# A nanobody against the strand edges of YqfC

How do you hold a surface where exposed backbone, greasy side chains and charges lie side by side? Burying the greasy parts releases water, but any polar group buried with them needs a new partner. That is the problem posed by our site on the sporulation protein YqfC, from Eubacteriales. All the structures and binding effects here come from computation, and none from measurement.

The target: MNKAETARSLGLPKDVVFGMPVINITGDMQVVVQNFKSIVSYETTEVRLTTKKGCVGIKGKCLEIEYLDDDQIQIKGIICLVEYENHNRQK

The starting nanobody: QVQLVESGGGLVQPGGRLRLSCAASGFTSSIKLRQWYRQSPGTERELVAAIFIRSGSTDYGDSVKGRFTISRDNAKTTVYLEMNSLKPEDTATYYCSAVTRRGFYWGRGTQVTVSS

Modelled complex:
């Protein structure tokens, strides 16, 4: 069974089958992350998530979770930095 | 007022089994996500397991996949961690956590020791 056929048989988009996090940033006001695994920490200055590809950190001010389910998390506030932690491409 | 209370920890031999429980009380916002973390002395807390309360979807840390199972009761106030094929490296304080729109909450932890 090929990759496209597997994705269709499960009713999932291809990016879900491949496990990649999808990060959408709207200005400095919102970050939406799809395909995350869990939440490591949630404070007004930092939200940290785990994904198949490592930990994602969202830093800023007045951060709050606007929406959360097993598909996505939507974080609003003043967004200063979005980074992949410990997934660094060296040199 | 908000409380997460772990129970079920203890001393067990390698290859043994334990079941941890975490009861939630006092929450005024709906809990979206329940998690188990663990911490050994000198290390940072590491994700063990997670369950999304509405859908029942689960996820696990790499070191425990296939050995541990997170679940919840029908009332969705208590979550469990079934721990099988325990190893000395599983020795740690196990913490449950809960995530709501308003915050991130930790329990006090329960000790699991795997030793002969």
């Amino acid at each position: 069974m090929n990759k496209a056929e597997t994705a269709r048989s499960l009713g999932l988009p291809k990016d879900v089958v491949f496990g990649m996090p999808v990060i959408n940033i709207t200005g400095d006001m919102q970050v939406v992350v799809q395909n995350f695994k869990s939440i490591v920490s949630y404070e007004t200055t930092e939200v940290r998530l785990t994904t198949k590809k490592g930990c994602v950190g969202i830093k800023g001010k007045c951060l709050e979770i606007e929406y959360l389910d097993d598909d996505q998390i939507q974080i609003k506030g003043i967004i200063c930095l979005v980074e992949y932690e410990n997934h660094n491409r060296q040199k | 007022q908000v409380q997460l209370v772990e129970s079920g920890g203890g001393l067990v031999q390698p290859g043994g089994r334990l079941r941890l429980s975490c009861a939630a009380s006092g929450f005024t916002s709906s809990i979206k996500l329940r998690q188990w973390y663990r911490q050994s002395p000198g290390t940072e807390r590491e994700l063990v397991a997670a369950i999304f309360i509405r859908s029942g979807s689960t996820d696990y840390g790499d070191s425990v996949k296939g050995r541990f199972t997170i679940s919840r009761d029908n009332a969705k106030t208590t979550v469990y961690l079934e721990m099988n094929s325990l190893k000395p490296e599983d020795t740690a304080t196990y913490y449950c956590s809960a995530v709501t729109r308003r915050g991130f909450y930790w329990g006090r932890g329960t000790q699991v020791t795997v030793s002969s």

Numbering runs sequentially along each chain, without an antibody scheme. On the target, one stretch runs from Phe36 to Tyr42, and another from Ile65 through Leu68 into a loop carrying Asp69 and Asp70. Every change is to the binder, and we keep a mutant only if it beats the best design so far.

## The acidic loop and the Ile39 strand

We begin with tyrosine in place of Phe52 and valine in place of Ser57. Phe52 rests against the target's Phe36, Leu68, Asp69 and Asp70, while Ser57 hydrogen-bonds to Asp70. The model suggests that this pair lowers affinity. No reliable pose emerges. Valine cannot offer serine's hydrogen bond, which may matter, but we cannot separate the changes.

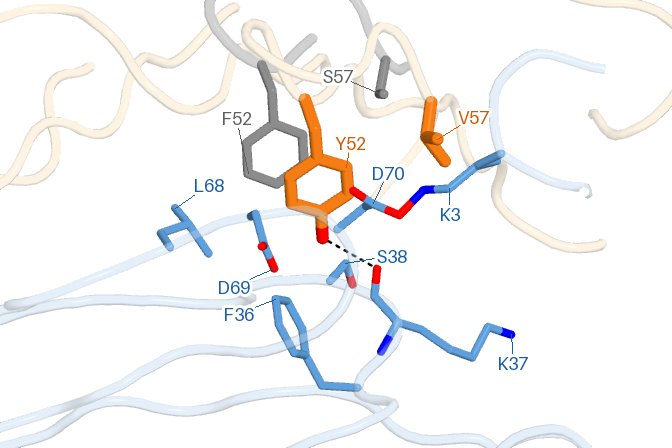
Tyrosine for Phe52 and valine for Ser57 near the target's Phe36, Leu68 and Asp70, with old side chains gray, new ones orange and target residues blue. Here and below, any dashes link polar atoms that lie close in one sampled model; only those that persist from model to model count as bonds in the text.

Next comes valine in place of Gln35, which hydrogen-bonds to the backbone of the target's Ile39, and tyrosine in place of Gly103, which grazes its Tyr42. In silico, affinity falls sharply. The complex is too uncertain to read, though a lost backbone bond or crowding at the former glycine could be responsible.

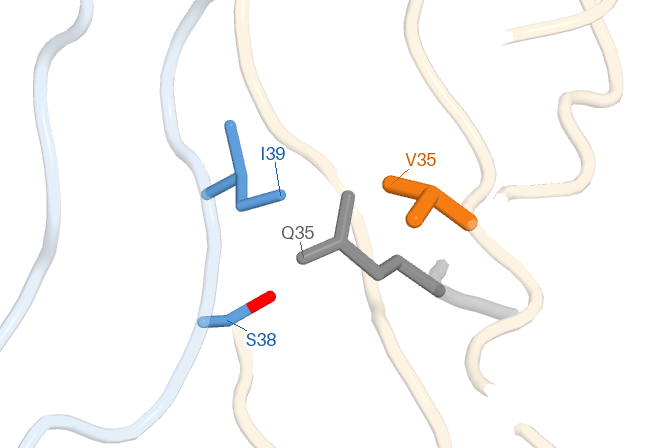
Valine for Gln35, beside the target's Ser38 and Ile39.

Now take aspartate in place of Ser57, glutamine in place of Arg102 and tyrosine in place of Phe104. Ser57 bonds to the target's Asp70, Arg102 skims Tyr42, and Phe104 lies against Ile39 and Tyr42. Changed this way, the binder is predicted to bind less strongly. Again we have no trustworthy pose; repulsion between the new aspartate and Asp70 is one possibility.

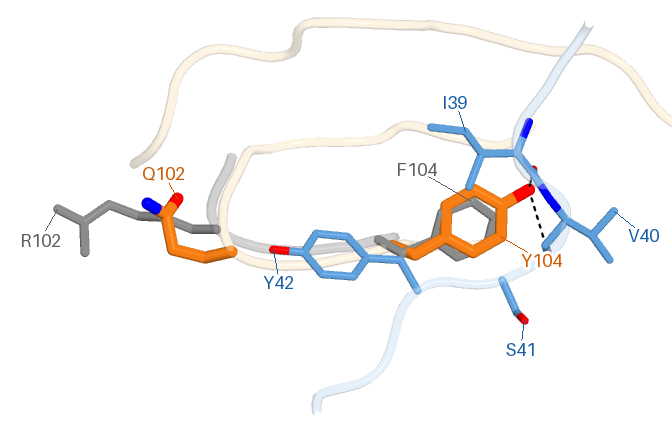
Tyrosine for Phe104 and glutamine for Arg102, along the target's Ile39 to Tyr42.

## Around Tyr67, Asp70 and Lys37

Still on the starting design, we put isoleucine in place of Gln35 and methionine in place of Arg101. These bond to the target's Ile39 backbone and Tyr42 respectively, Arg101 through its own main chain. Once the changes are made, the modelled grip loosens. Met101 reaches the target's Tyr67 and the binder's Asp59 bonds to Thr50, but both original bonds vanish, as does Ser57's to Asp70. The gains apparently cannot cover the losses.

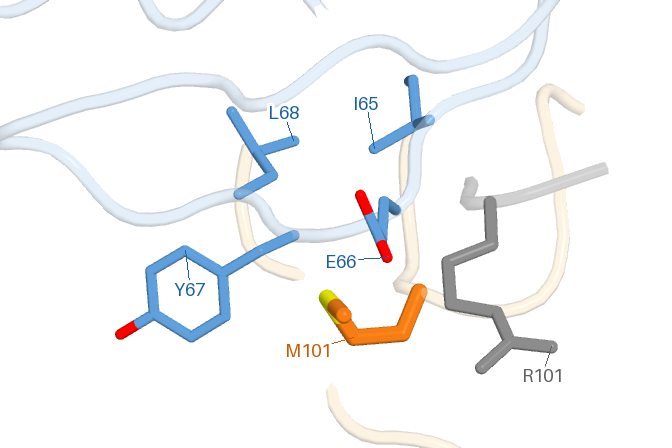
Methionine for Arg101, beside the target's Ile65 to Leu68.

Consider asparagine in place of Ser57, a partner of the target's Asp70, with valine in place of Thr100, which only brushes Tyr42. Adding these is expected to make little difference to binding. Asn57 keeps the hydrogen bond and Val100 stays peripheral, so like probably replaces like. A new salt bridge from the binder's Arg102 to the target's Glu64 brings no evident benefit, and we keep the starting design.

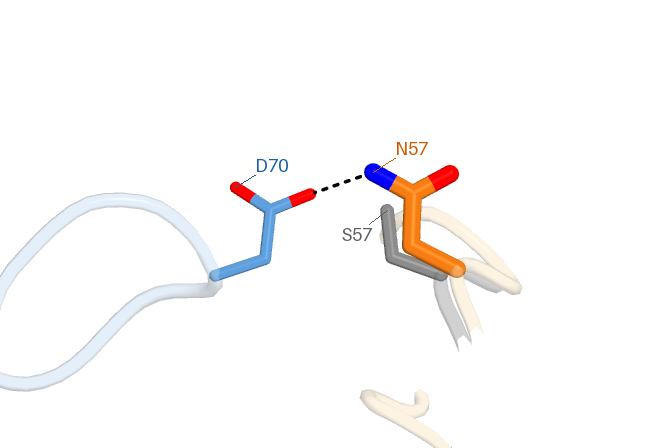
Asparagine for Ser57, next to the target's Asp70.

The next mutant has tryptophan in place of Phe52, lysine in place of Ser57 and leucine in place of Arg101. The old residues meet the target's Phe36 and Leu68 to Asp70, its Asp70, and its Tyr42, respectively. The model suggests much higher affinity, and this becomes the best design so far. Trp52 covers the same patch, while Lys57 lies against Asp70 without the hydrogen bond. Leu101 keeps the main-chain bond and adds packing on the target's Ile65 and Tyr67. Greater nonpolar burial and a positive charge near an acidic loop may both contribute.

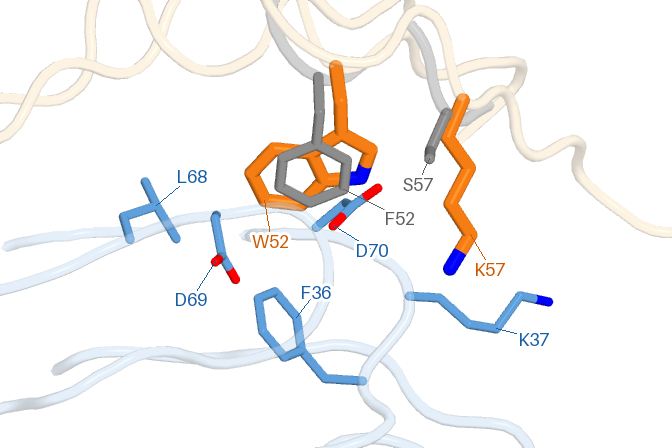
Tryptophan for Phe52 and lysine for Ser57, near the target's Phe36 and Leu68 to Asp70.

From there we try asparagine in place of Asp59, aspartate in place of Thr100 and tyrosine in place of Leu101. Asp59 touches the target's Lys37, Thr100 grazes Tyr42, and Leu101 bonds to Tyr42 while covering Ile65 and Tyr67. Computed affinity declines. Yet Asn59 gains a bond to the Lys37 backbone, and Tyr101 keeps leucine's contacts and adds the target's Glu66. The contacts do not explain this result.

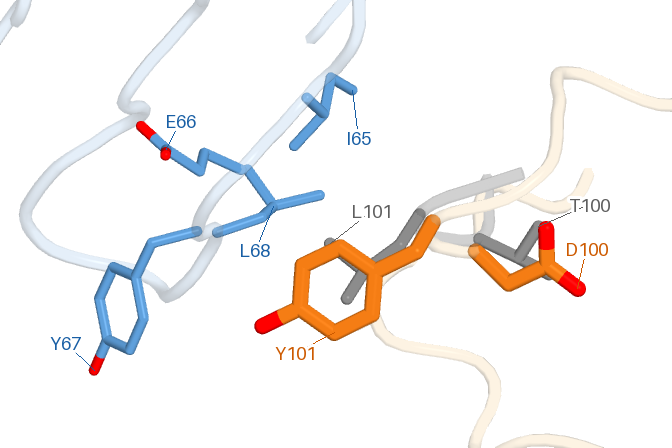
Tyrosine for Leu101 and aspartate for Thr100, by the target's Ile65 to Leu68.

## The stretch from Phe36 to Tyr42

Now we put asparagine in place of Leu33, leucine in place of Val99 and histidine in place of Phe104. All three old residues touch the target's Ile39, with Phe104 extending along to Tyr42. With these changes, the binder is expected to bind less strongly. Leu99 adds the target's Leu68, but Asn33 loses steady contact and His104 hardly reaches the strand. Polar side chains probably make a poor cover for this greasy patch.

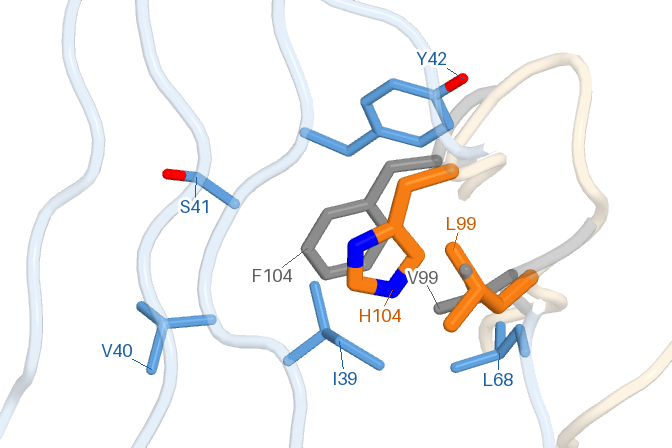
Histidine for Phe104 and leucine for Val99, with the target's Ile39 to Tyr42 and Leu68.

What about glutamate in place of Asp59, against the target's Lys37, and tryptophan in place of Val99, against Ile39? The predicted grip becomes far looser, and no dependable pose is found. An indole may simply be too large for valine's space, although the glutamate could share the blame.

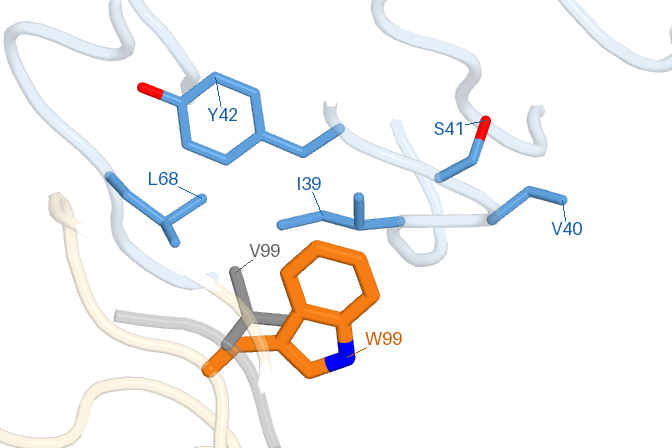
Tryptophan for Val99, near the target's Ile39 to Tyr42 and Leu68.

Next is tyrosine in place of Trp52, which covers the target's Phe36 and Leu68 to Asp70, and methionine in place of Phe104, which lies along Ile39 to Tyr42. Adding these should, by the model, make binding tighter, so we carry both forward. Tyr52 gives up Leu68 but bonds to the target's Lys37 backbone, and Met104 retains the strand contacts. The binder's Tyr60 also bonds to Lys37, and its Val99 picks up Leu68. The added hydrogen bonds may explain the gain. Tyr52 appeared in our first, weaker mutant too, so its company seems to matter.

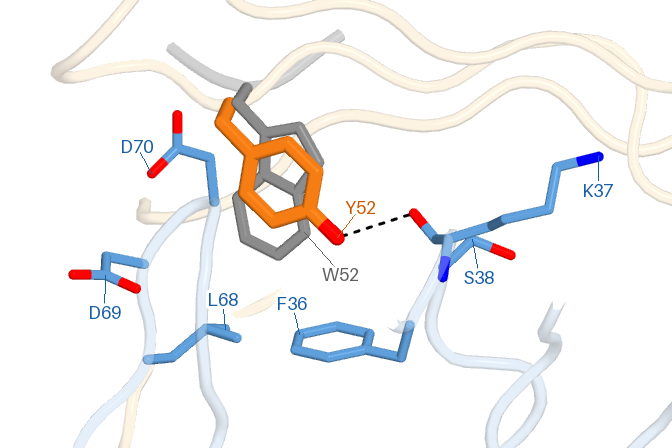
Tyrosine for Trp52, among the target's Phe36 to Ser38 and Leu68 to Asp70.

We then try aspartate in place of Tyr52 and methionine in place of Val99. Tyr52 meets the target's Phe36, Lys37, Asp69 and Asp70; Val99 meets Ile39 and Leu68. The model suggests far lower affinity and cannot place the binder with confidence. Trading a ring for a carboxylate beside two target aspartates is a plausible cause.

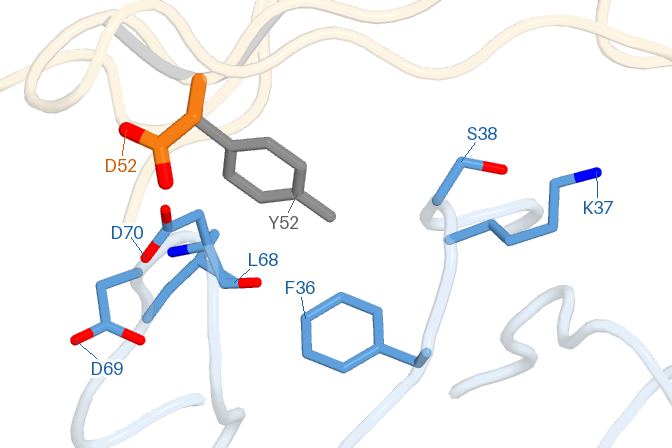
Aspartate for Tyr52, laid onto the earlier design's pose near the target's Phe36, Lys37, Asp69 and Asp70.

Here is tyrosine in place of Lys32, which leans on the target's Leu68, with tryptophan in place of Met104, along Ile39 to Tyr42. In silico, affinity drops steeply. Without a credible pose, we can only suspect that one or both rings crowd the interface.

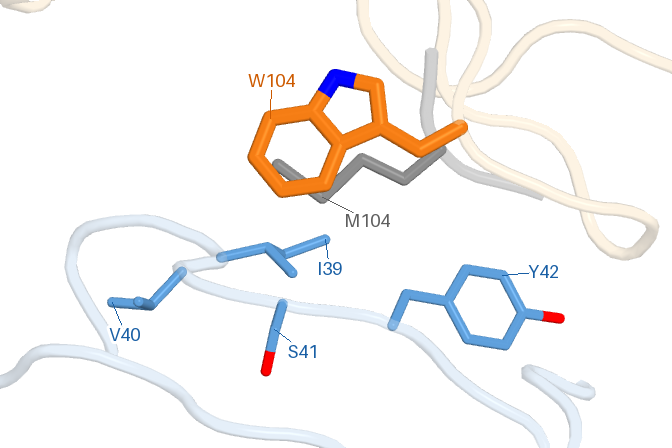
Tryptophan for Met104, along the target's Ile39 to Tyr42.

## Where CDR1 and CDR2 meet the target

Take threonine in place of Gln35, the partner of the target's Ile39 backbone, and proline in place of Tyr52, which spans Phe36, Lys37, Asp69 and Asp70. So changed, the binder is predicted to bind less strongly. Thr35 bonds to the target's Ser38 instead, Pro52 keeps only Asp70, and neighboring contacts shuffle. Both side chains may be too short to do their predecessors' jobs.

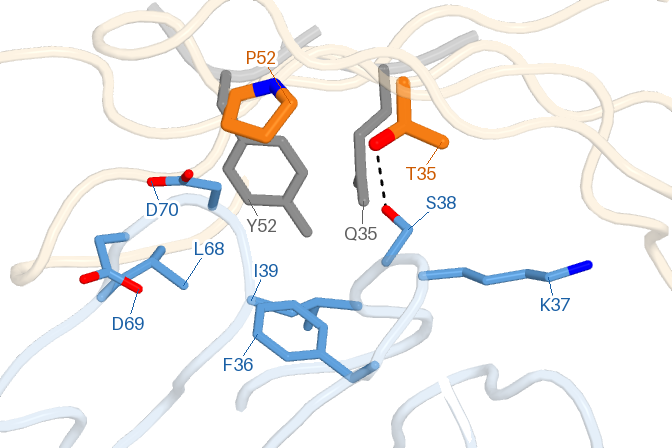
Proline for Tyr52 and threonine for Gln35, with the target's Phe36 to Ile39 and Leu68 to Asp70.

Now we put tryptophan in place of Leu33, which touches the target's Ile39, and asparagine in place of Asp59, which touches Lys37. Once these are made, the modelled grip tightens, giving a new best design so far. Trp33 spreads across the target's Phe36, Ile39 and Leu68 to Asp70, and bonds to the Asp69 backbone. Asn59 bonds to the Lys37 backbone and the binder's Lys57 to that of Asp70, while Tyr52 releases Phe36 and Lys37. The indole probably helps by bridging both stretches of the site. Asn59 made the same bond in a weaker mutant, so that bond alone guarantees nothing.

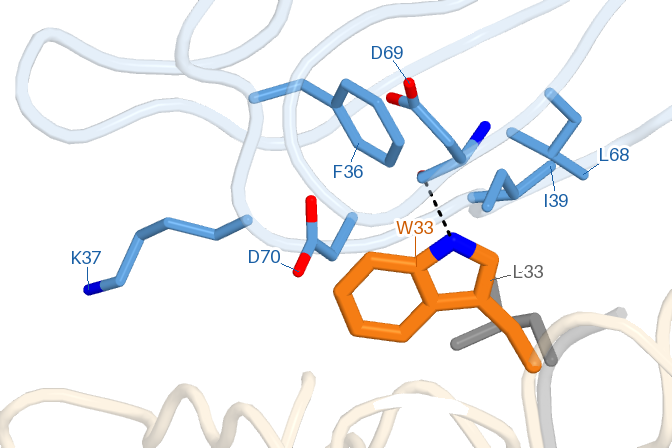
Tryptophan for Leu33, among the target's Phe36, Ile39 and Leu68 to Asp70.

The next mutant has arginine in place of that bridging Trp33 and alanine in place of Leu101, which holds the target's Tyr42, Ile65 and Tyr67. Adding these is expected to make binding much weaker. No convincing pose remains, plausibly because nonpolar cover is withdrawn from two patches at once.

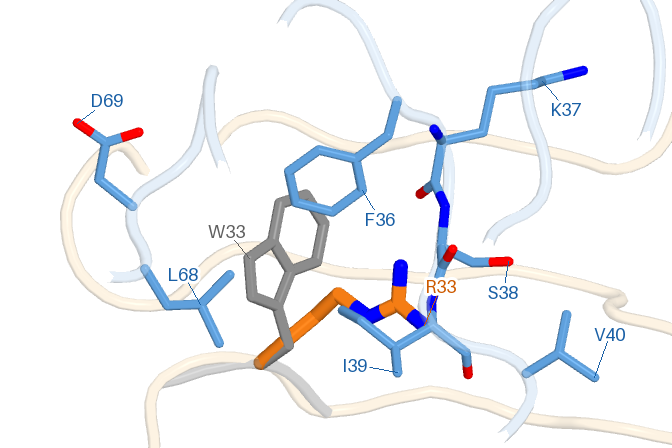
Arginine for Trp33, laid onto the earlier design's pose near the target's Phe36, Ile39, Leu68 and Asp69.

We try proline in place of Lys32, against the target's Leu68, and glutamate in place of Gly103, just brushing Tyr42. The model suggests lower affinity. Both contacts persist, so they offer no explanation. Backbone strain, or a more negative binder facing an acidic site, might be involved.

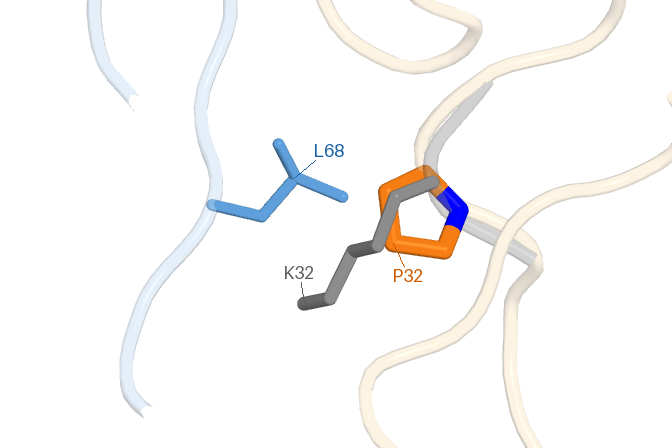
Proline for Lys32, beside the target's Leu68.

Consider proline in place of Tyr52, glutamine in place of Ser55 and lysine in place of Thr100. Tyr52 rests on the target's Asp69 and Asp70, Ser55 bonds to Asp70, and Thr100 skims Tyr42. Computed affinity declines greatly. Pro52 touches only Asp70, Gln55 loses the bond, and Lys100 stays peripheral. The binder's Lys57 also leaves Asp70, and its Asp62 loses a salt bridge to the target's Lys37. The hold on the acidic loop seems to unravel.

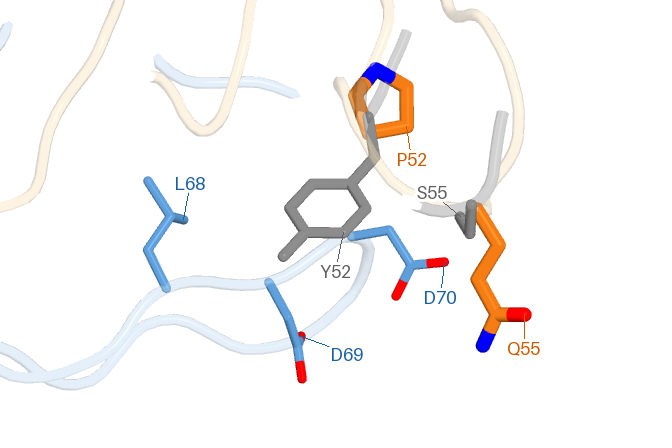
Proline for Tyr52 and glutamine for Ser55, near the target's Leu68 to Asp70.

Then comes isoleucine in place of Gln35, bonded to the target's Ile39 backbone, with lysine in place of Tyr52, on Asp69 and Asp70. With these changes, the binder is predicted to bind far less strongly. Ile35 scarcely touches the strand, Lys52 keeps only Asp70, and the binder's Trp33 loses its packing on Ile39, Asp69 and Asp70. Positive charge apparently cannot make up for the missing ring and backbone bond.

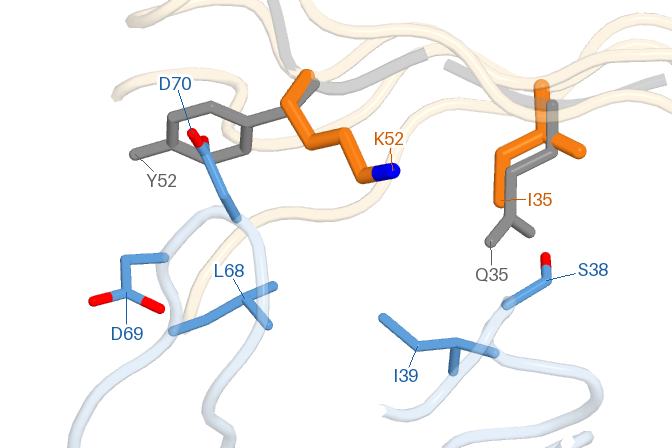
Lysine for Tyr52 and isoleucine for Gln35, with the target's Ser38, Ile39 and Leu68 to Asp70.

## The whole interface

The best design overall carries Trp33, Tyr52, Lys57, Asn59, Leu101 and Met104. It is predicted to bind far better than the starting nanobody, in a confidently modelled pose.

Its sequence: QVQLVESGGGLVQPGGRLRLSCAASGFTSSIKWRQWYRQSPGTERELVAAIYIRSGKTNYGDSVKGRFTISRDNAKTTVYLEMNSLKPEDTATYYCSAVTLRGMYWGRGTQVTVSS

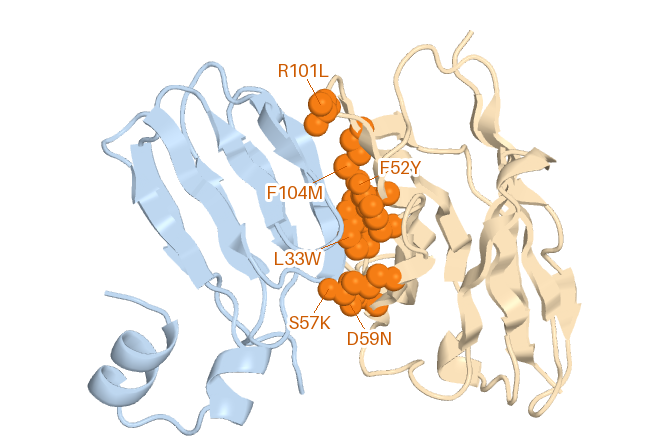
The whole final complex, with the target pale blue, the binder pale orange and side chains that differ from the start as orange spheres.

So what does this target want? Since our changes come in groups, each preference is an inference. The predictions favor nonpolar cover over the target's Ile39 and its neighbors: a broad tryptophan at binder position 33, a compact valine at 99, and a flexible methionine at 104. They favor leucine at 101, against the target's Ile65 and Tyr67, and an aromatic ring at 52, against its acidic loop.

They also favor polar partners for the exposed backbone. The binder's Gln35 and Tyr37 bond to the target's Ile39, and Asn59 and Tyr60 to its Lys37, whose charge pairs with the binder's Asp62. The binder's Ser55 and Lys57 hold the target's Asp70.

What they disfavor is replacing Gln35 with a β-branched residue, removing the ring at 52, or putting acid at 52 or 57. Mutants with asparagine or arginine at 33, larger residues at 99 or 103, or histidine, tyrosine or tryptophan at 104 likewise fall behind in the models.